The target was a secretion system C-terminal sorting domain-containing protein from a candidate division Zixibacteria bacterium.

Target sequence: MDSFLNTLNAQTTISYSLPKASLVTIDIYDLLGRKLETLVESNQEAGCYSVVWDAKDRSSGIYLCRIKAGEMSISRKMVLLK

Starting nanobody, numbered sequentially along the chain: QVQLVESGGGLVQVGGSLRLSCVVSGSTFSNPEIGWYRQAPGKRREMVADIFKNNTLVYAGSVKGRFTISRDNAKKTSYLQMNNVKPEDTGVYYCRLKQYGDYWGQGTQVTVSS

Backbone model:
Amino acid sequence: MDSFLNTLNAQTTISYSLPKASLVTIDIYDLLGRKLETLVESNQEAGCYSVVWDAKDRSSGIYLCRIKAGEMSISRKMVLLK
Amino acid sequence: QVQLVESGGGLVQVGGSLRLSCVVSGSTFSNPEIGWYRQAPGKRREMVADIFKNNTLVYAGSVKGRFTISRDNAKKTSYLQMNNVKPEDTGVYYCRLKQYGDYWGQGTQVTVSS
């Protein structure tokens, strides 16, 4: 059984929780490790958030999303289907 | 001078819908970064939704799937579409422009009645 964190159509949602106020950076990479764009670079209070990525100008395929909050970093694979 | 004016607030029944507008004047930004915040009685002002220069949308988890932020750059207006409203959505809603001196509107009241 395969599970993906997000399913892409032309927009996708990236959800995360912050336990404390942090500078949040969200970057999108391709499979070659190239940074394609920065979605968010902003200080955010503690709480739960959802970020919508408008990927309409991107090809179908696999992308990596990196979320940095202070010293913590999480990467997630995302699949764009068109 | 930069000014932000909210409108569209009012009384709405639980489960109903309401659309708020925020008109930005006095700014030359083509893609203004607009945030919507709310403050319920006795609570701190909290972020509801942001739209960034690059069109990235960010939502508080409490409104995900129910609220939609958008922006019409030609009209320098941001919209907050509130669907399936709940009693906890009651409060004064403010729009904010961070790109140019961190400006706020005066707020528009939204009251959700059961």
């Amino acid at each position: 059984m395969d599970s993906f964190l997000n399913t892409l159509n032309a927009q996708t949602t990236i959800s995360y929780s912050l336990p404390k106020a942090s500078l949040v950076t969200i970057d999108i990479y391709d499979l070659l490790g190239r940074k394609l764009e920065t979605l968010v670079e902003s200080n955010q209070e503690a709480g739960c958030y959802s970020v919508v990525w408008d990927a309409k100008d991107r090809s179908s395929g696999i992308y990596l999303c990196r979320i940095k909050a202070g010293e913590m970093s999480i990467s997630r694979k995302m699949v764009l289907l068109k | 001078q930069v000014q932000l004016v909210e409108s569209g607030g009012g009384l709405v029944q639980v489960g109903g819908s309401l659309r708020l507008s925020c008109v930005v004047s006095g700014s030359t930004f083509s893609n203004p970064e607009i945030g919507w915040y709310r403050q319920a009685p006795g609570k701190r002002r909290e972020m509801v939704a942001d739209i960034f220069k690059n069109n990235t949308l960010v939502y508080a988890g409490s409104v995900k799937g129910r609220f939609t932020i958008s922006r019409d750059n030609a009209k320098k207006t941001s919209y907050l579409q509130m669907n399936n409203v709940k009693p906890e959505d009651t409060g004064v809603y403010y729009c904010r422009l961070k790109q140019y001196g961190d400006y706020w509107g005066q707020g528009t009241q939204v009251t959700v009645s059961s």

All structures and outcomes here were computed, so the comparisons reflect predictions rather than measured affinities.

## Step 1: positions 31 and 52

The binder received glycine in place of Asn31 in CDR1 and methionine in place of Phe52 in CDR2. Asn31 had no stable contact, while Phe52 lay against the target's Val40 and Ser42. The variant was a better predicted binder and became the reference, the design on which further substitutions were built.

Met52 kept only the Val40 contact, Gly31 made none, and binder Asn54 gained a hydrogen bond to the backbone of target Leu39. Flexible methionine may have suited the nonpolar Val40 better than a rigid ring, but the substitutions were not tested separately.

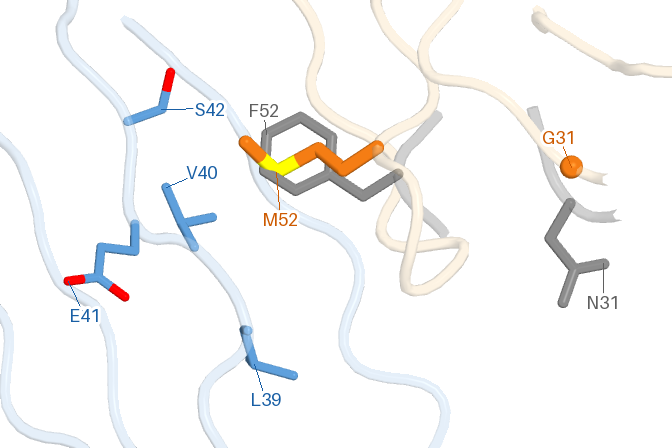
Met52 and Gly31 replacing Phe52 and Asn31, with old side chains gray, new ones orange, and target Leu39 through Ser42 blue. Throughout, dashed lines are the polar contacts of just the one model drawn; the text follows the consensus of the predictions, so the two can differ.

## Step 2: positions 57 and 59

Phenylalanine went in place of both Leu57 and Tyr59 in CDR2. Their backbones had hydrogen-bonded to those of target Val52 and Ser50, respectively, and both residues had rested on Val52. This design scored below the reference.

The backbone pairing survived, but both packing contacts disappeared, as did the bond from binder Asn54 to target Leu39. Losing packing with nothing gained in return was a plausible cause.

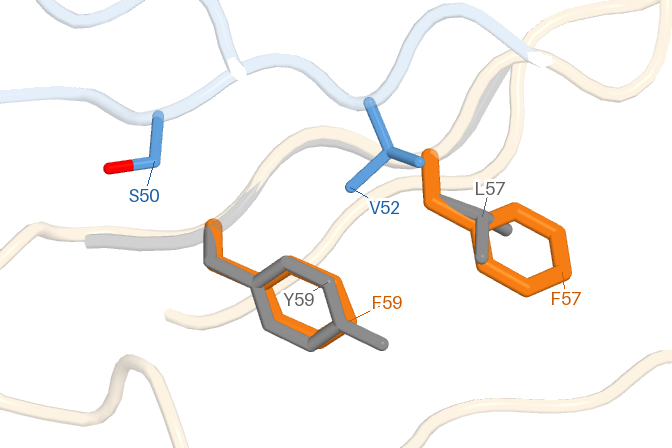
Phenylalanines at binder positions 57 and 59, with target Ser50 and Val52.

## Step 3: positions 58 and 59

Serine was put in place of Val58, which had packed against target Val51, and histidine in place of Tyr59, the partner of target Ser50 and Val52. The pair came out far behind in the prediction, and the binder could not be placed reliably. Two more polar side chains may have been a poor match for the target strand's valines.

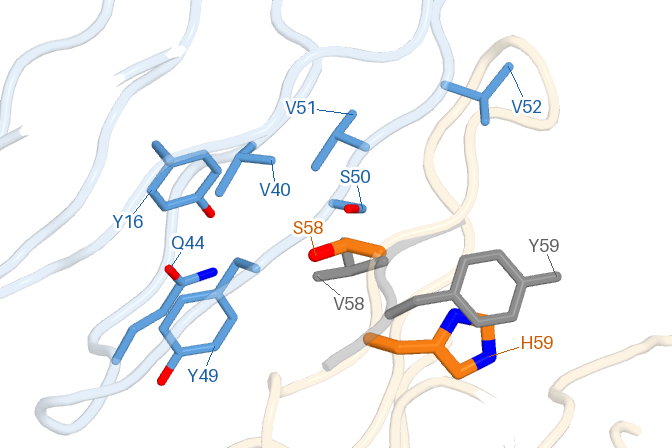
Ser58 and His59 substitutions, with target residues including Tyr49 through Val52.

## Step 4: positions 52 and 59

This step restored phenylalanine in place of Met52, which had touched target Val40, and put proline in place of Tyr59, which had paired with target Ser50. The result was a much poorer predicted binder, with no trustworthy model of the complex.

Since the starting design had accommodated Phe52, proline was the likelier cause. It lacks an amide hydrogen and constrains the backbone, both of which can disrupt strand pairing.

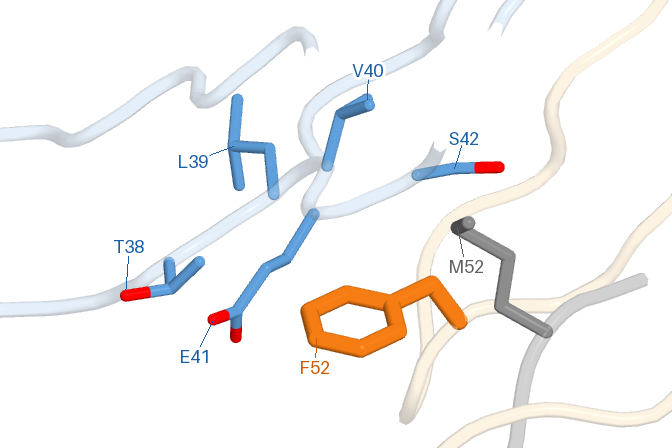
Phenylalanine in place of Met52, with target Thr38 through Ser42.

## Step 5: positions 57 and 59

Glutamate in place of Leu57 and leucine in place of Tyr59 changed both residues resting on target Val52. The variant scored about level with the reference and was not carried forward.

Both backbone bonds persisted and the Val52 packing vanished, as in step 2. This time, however, binder Glu33 hydrogen-bonded to target Ser42, while binder Met52 and Val58 reached target Ser42 and Tyr49, respectively. These gains may have offset the loss.

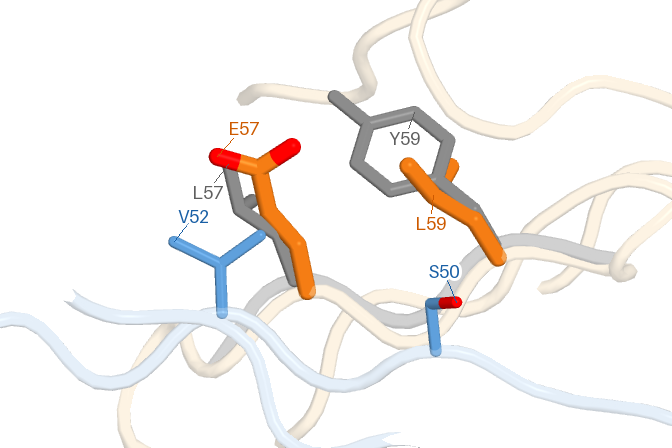
Glu57 and Leu59 substitutions, with target Ser50 and Val52.

## Step 6: positions 58 and 59

The binder took proline in place of Val58 and arginine in place of Tyr59, residues that together had contacted target Ser50, Val51 and Val52. The change was predicted to destabilize the complex severely, and no convincing binding mode emerged. Proline probably distorted the pairing strand, although arginine could have contributed.

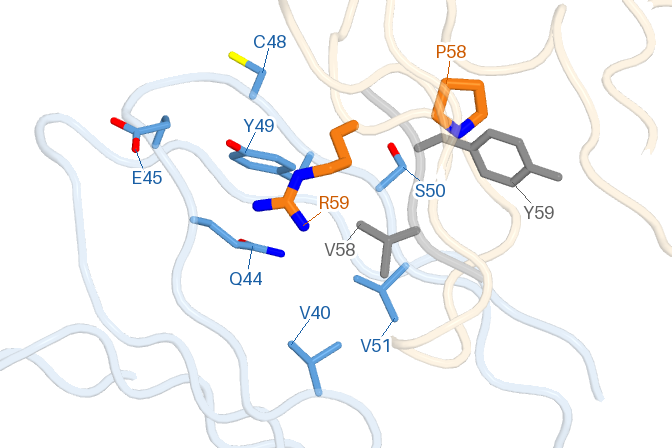
Pro58 and Arg59 substitutions overlaid on the reference pose, with target residues including Cys48 through Val51.

## Step 7: positions 54 and 56

Tyrosine was introduced in place of Asn54, and methionine in place of Thr56. Asn54 had hydrogen-bonded to the target backbone at Thr38 and Leu39, and Thr56 had both bonded to and packed against Leu39. By the score, the variant was far inferior.

Its position on the target was uncertain. Two bulky side chains may not have fitted where short polar ones had approached the backbone.

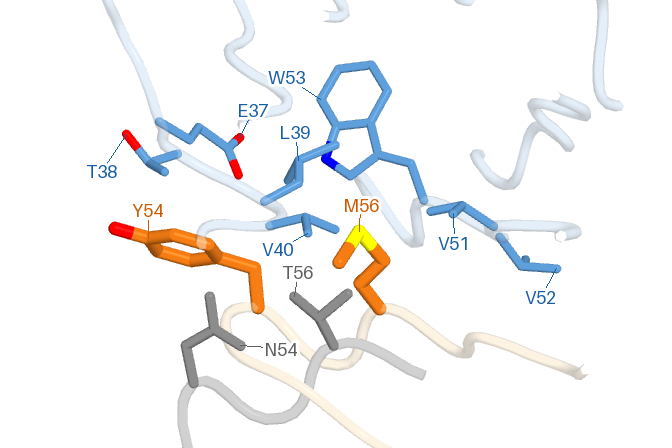
Tyr54 and Met56 substitutions, with target residues including Glu37 through Val40.

## Step 8: positions 56 and 58

Alanine went in place of Thr56, which had bonded to and packed against target Leu39, and leucine in place of Val58, which had touched target Val51. The design came out ahead in the prediction and became the reference.

Ala56 still lay against Leu39, although neither it nor binder Asn54 now hydrogen-bonded to that residue. Leu58 contacted target Tyr49 instead of Val51. A better nonpolar fit may have outweighed the lost bonds, but neither substitution could be credited alone.

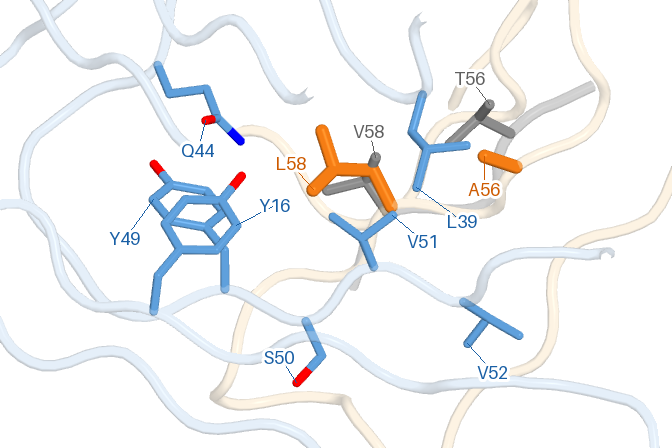
Ala56 and Leu58 substitutions, with target residues including Leu39, Tyr49 and Val51.

## Step 9: positions 54 and 98

Phenylalanine in place of Asn54 was combined with arginine in place of Lys98 in CDR3. In the new reference, Asn54 had hydrogen-bonded to target Glu37 and the Thr38 backbone and leaned on Leu39, whereas Lys98 had no lasting contact. The variant was a poorer predicted binder.

Phe54 only grazed Thr38, and Arg98 found no partner. The loss of asparagine's hydrogen bonds, which a phenyl ring cannot supply, was the likely reason.

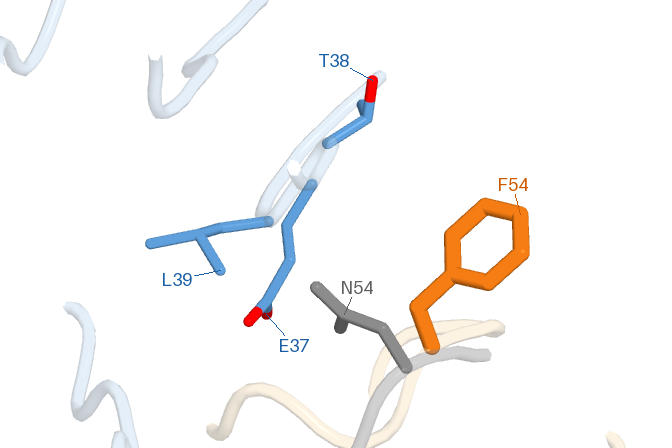
Phenylalanine in place of Asn54, with target Glu37, Thr38 and Leu39.

## Step 10: positions 53 and 55

The substitutions were arginine in place of Lys53, which had no consistent contact, and glycine in place of Asn55, which had brushed target Asp54. The design scored far below the reference.

Neither new residue engaged the target, and binder Asn54 regained its bond to the target's Leu39 backbone, so the contacts did not explain the drop. Glycine may have loosened the CDR2 turn.

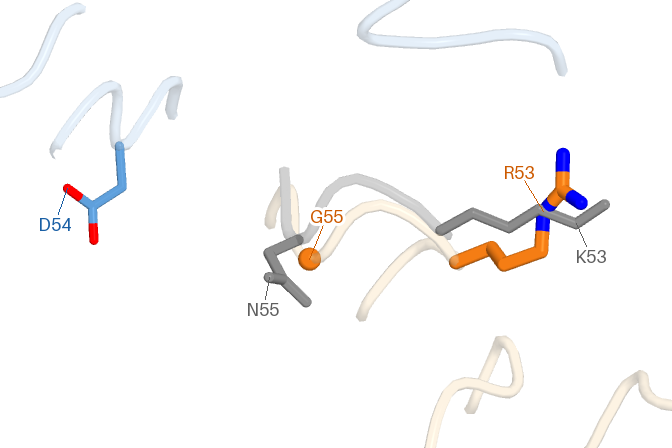
Arg53 and Gly55 substitutions, with target Asp54.

## Step 11: positions 30 and 53

Alanine in place of Ser30 accompanied arginine in place of Lys53. Neither original residue had a persistent target contact. The prediction was essentially unchanged, and the reference stayed. The new residues formed no contacts either, and the apparent tolerance of Arg53 pointed to Gly55 as the liability in step 10.

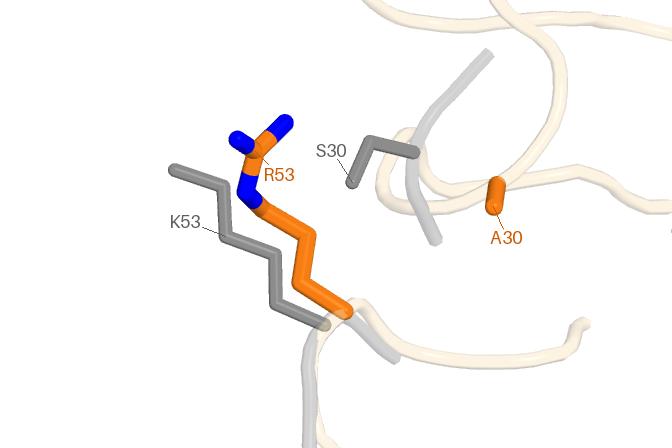
Ala30 and Arg53 substitutions, with no target residue near enough to draw.

## Step 12: positions 33 and 53

Glutamine went in place of Glu33, again with arginine in place of Lys53, both at sites without steady contacts. The variant came out about even with the reference and was not adopted. Gln33 just reached target Ser42, apparently too lightly to matter.

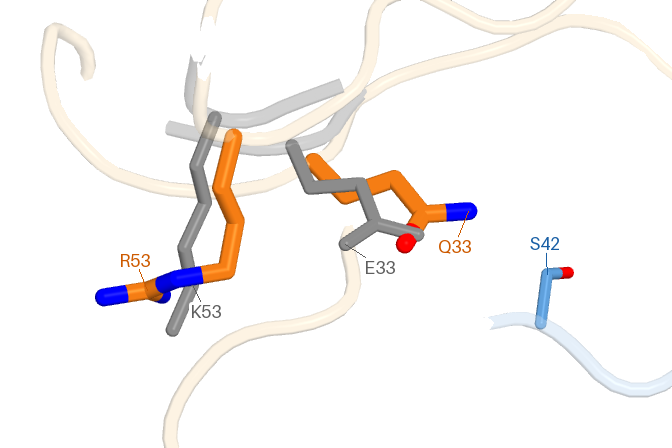
Gln33 and Arg53 substitutions, with target Ser42.

## Step 13: positions 56 and 58

Serine in place of Ala56 and glutamate in place of Leu58 altered the partners of target Leu39 and Tyr49, respectively. This was a far poorer predicted binder, for which no dependable pose was found. Burying a hydroxyl and a charge at formerly nonpolar contacts was probably costly.

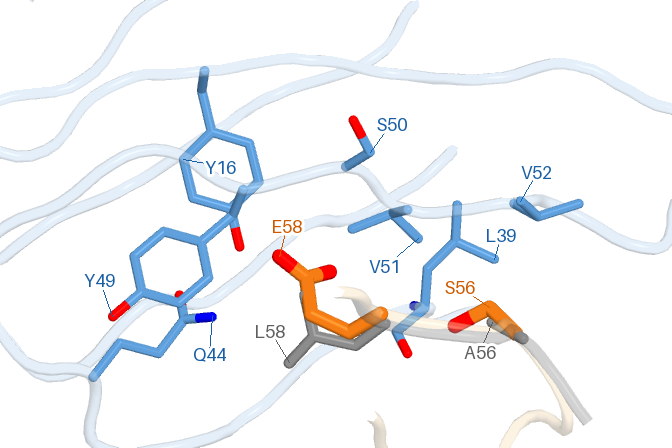
Ser56 and Glu58 substitutions overlaid on the reference pose, with target residues including Leu39 and Tyr49.

## Step 14: positions 58 and 59

Isoleucine was put in place of Leu58, which had touched target Tyr49, and methionine in place of Tyr59, which had paired with target Ser50 and covered Val52. The design was inferior by the score.

Ile58 contacted target Val40 and Val51 instead, and Met59 kept only the backbone bond. Binder Asn54 and Lys64 gained hydrogen bonds to the target's Leu39 backbone and Ser50, respectively. These seemingly did not make up for the packing lost at Tyr49 and Val52.

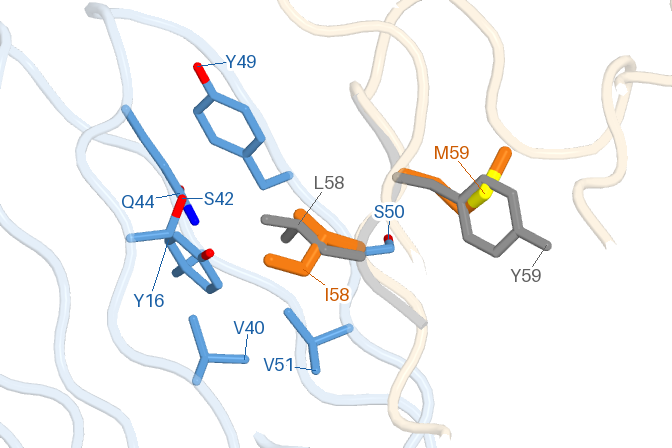
Ile58 and Met59 substitutions, with target residues including Val40, Tyr49 and Val51.

## Step 15: positions 56 and 98

The binder received methionine in place of Ala56, which had sat against target Leu39, and tyrosine in place of the noncontacting Lys98. It fell far behind in the prediction, with no well-defined placement. Met56 had also featured in step 7, suggesting limited room there, though it was never tested alone.

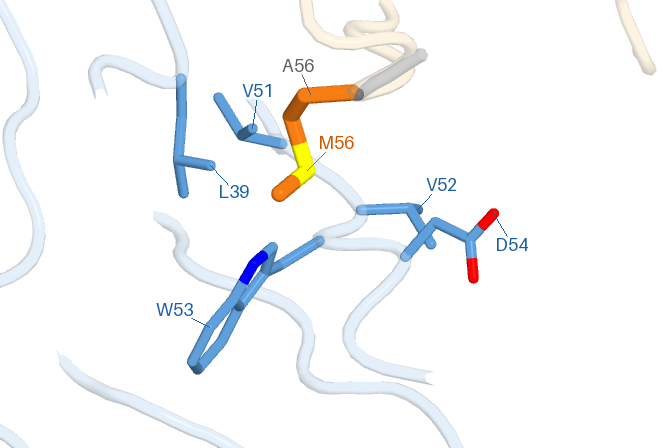
Methionine in place of Ala56, overlaid on the reference pose, with target Leu39 and Val51 through Asp54.

## Step 16: positions 57 and 58

Isoleucine went in place of Leu57, the backbone partner of target Val52, and tyrosine in place of Leu58, which had rested on target Tyr49. Together they were predicted to destabilize the complex greatly, and the model was too uncertain to show contacts. Tyrosine may have been too large, or isoleucine's branching may have crowded the strand.

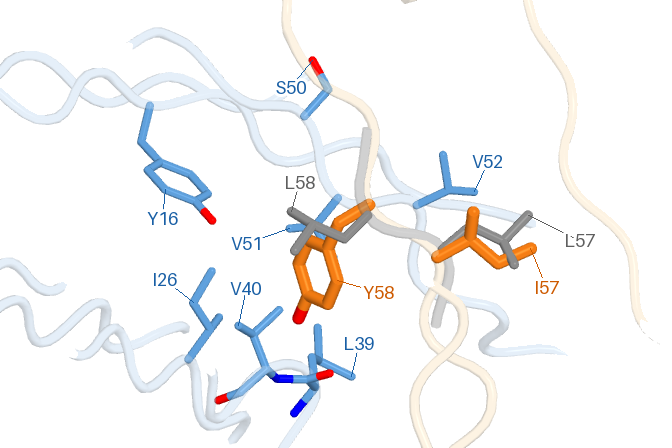
Ile57 and Tyr58 substitutions overlaid on the reference pose, with target residues including Val40, Val51 and Val52.

## Step 17: positions 54 and 57

Histidine in place of Asn54 was paired with isoleucine in place of Leu57. Asn54 had engaged target Glu37, Thr38 and Leu39, and Leu57 the backbone of target Val52. The variant scored far below the reference.

Ile57 kept the backbone bond, but His54 made only glancing contact with Thr38. Losing asparagine's interactions probably mattered, as in step 9, although isoleucine may have added to the cost.

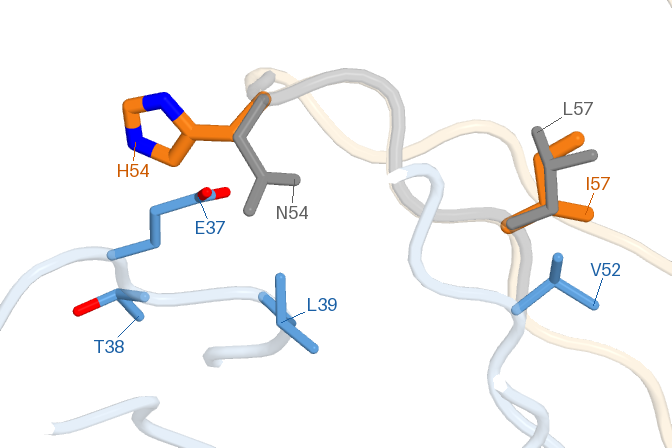
His54 and Ile57 substitutions, with target Glu37, Thr38, Leu39 and Val52.

## The resulting design and the target's preferences

The best design came from step 8 and carried Gly31, Met52, Ala56 and Leu58. It was a far better predicted binder than the starting nanobody, and its interface was modelled with moderate confidence.

Final sequence: QVQLVESGGGLVQVGGSLRLSCVVSGSTFSGPEIGWYRQAPGKRREMVADIMKNNALLYAGSVKGRFTISRDNAKKTSYLQMNNVKPEDTGVYYCRLKQYGDYWGQGTQVTVSS

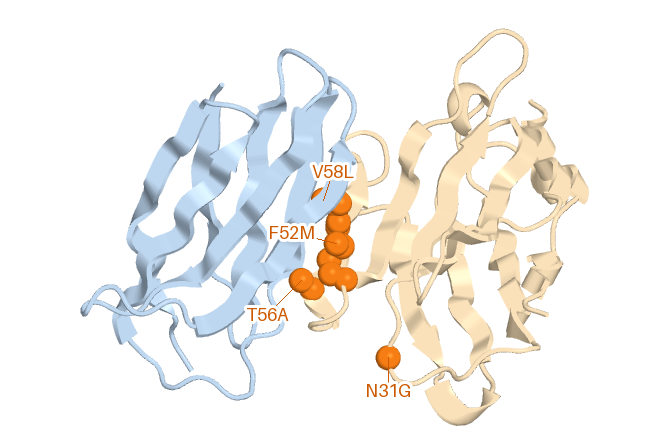
The whole complex, with the target pale blue, the binder pale orange, and side chains differing from the start as orange spheres.

The predictions favored an interface carried by CDR2 and the nearby framework. The backbones of binder Leu57, Tyr59 and Gly61 paired with target Val52, Ser50 and Cys48, while binder Met47 and Lys64 lay against target Tyr49 and Ser50.

Around that pairing, they favored a short hydrogen-bonding asparagine at 54 for target Glu37 and Thr38, a small side chain at 56 against target Leu39, and leucine at 58 against target Tyr49. The best design also had flexible, nonpolar Met52 on target Val40 and Tyr59 on target Val52, although the side chains at 57 and 59 allowed some variation. Because substitutions came in pairs, these individual preferences remained inferences.

The predictions argued against proline in the pairing strand, rings at 54, glycine at 55, a long side chain at 56, and polar, charged or bulky aromatic residues at 58.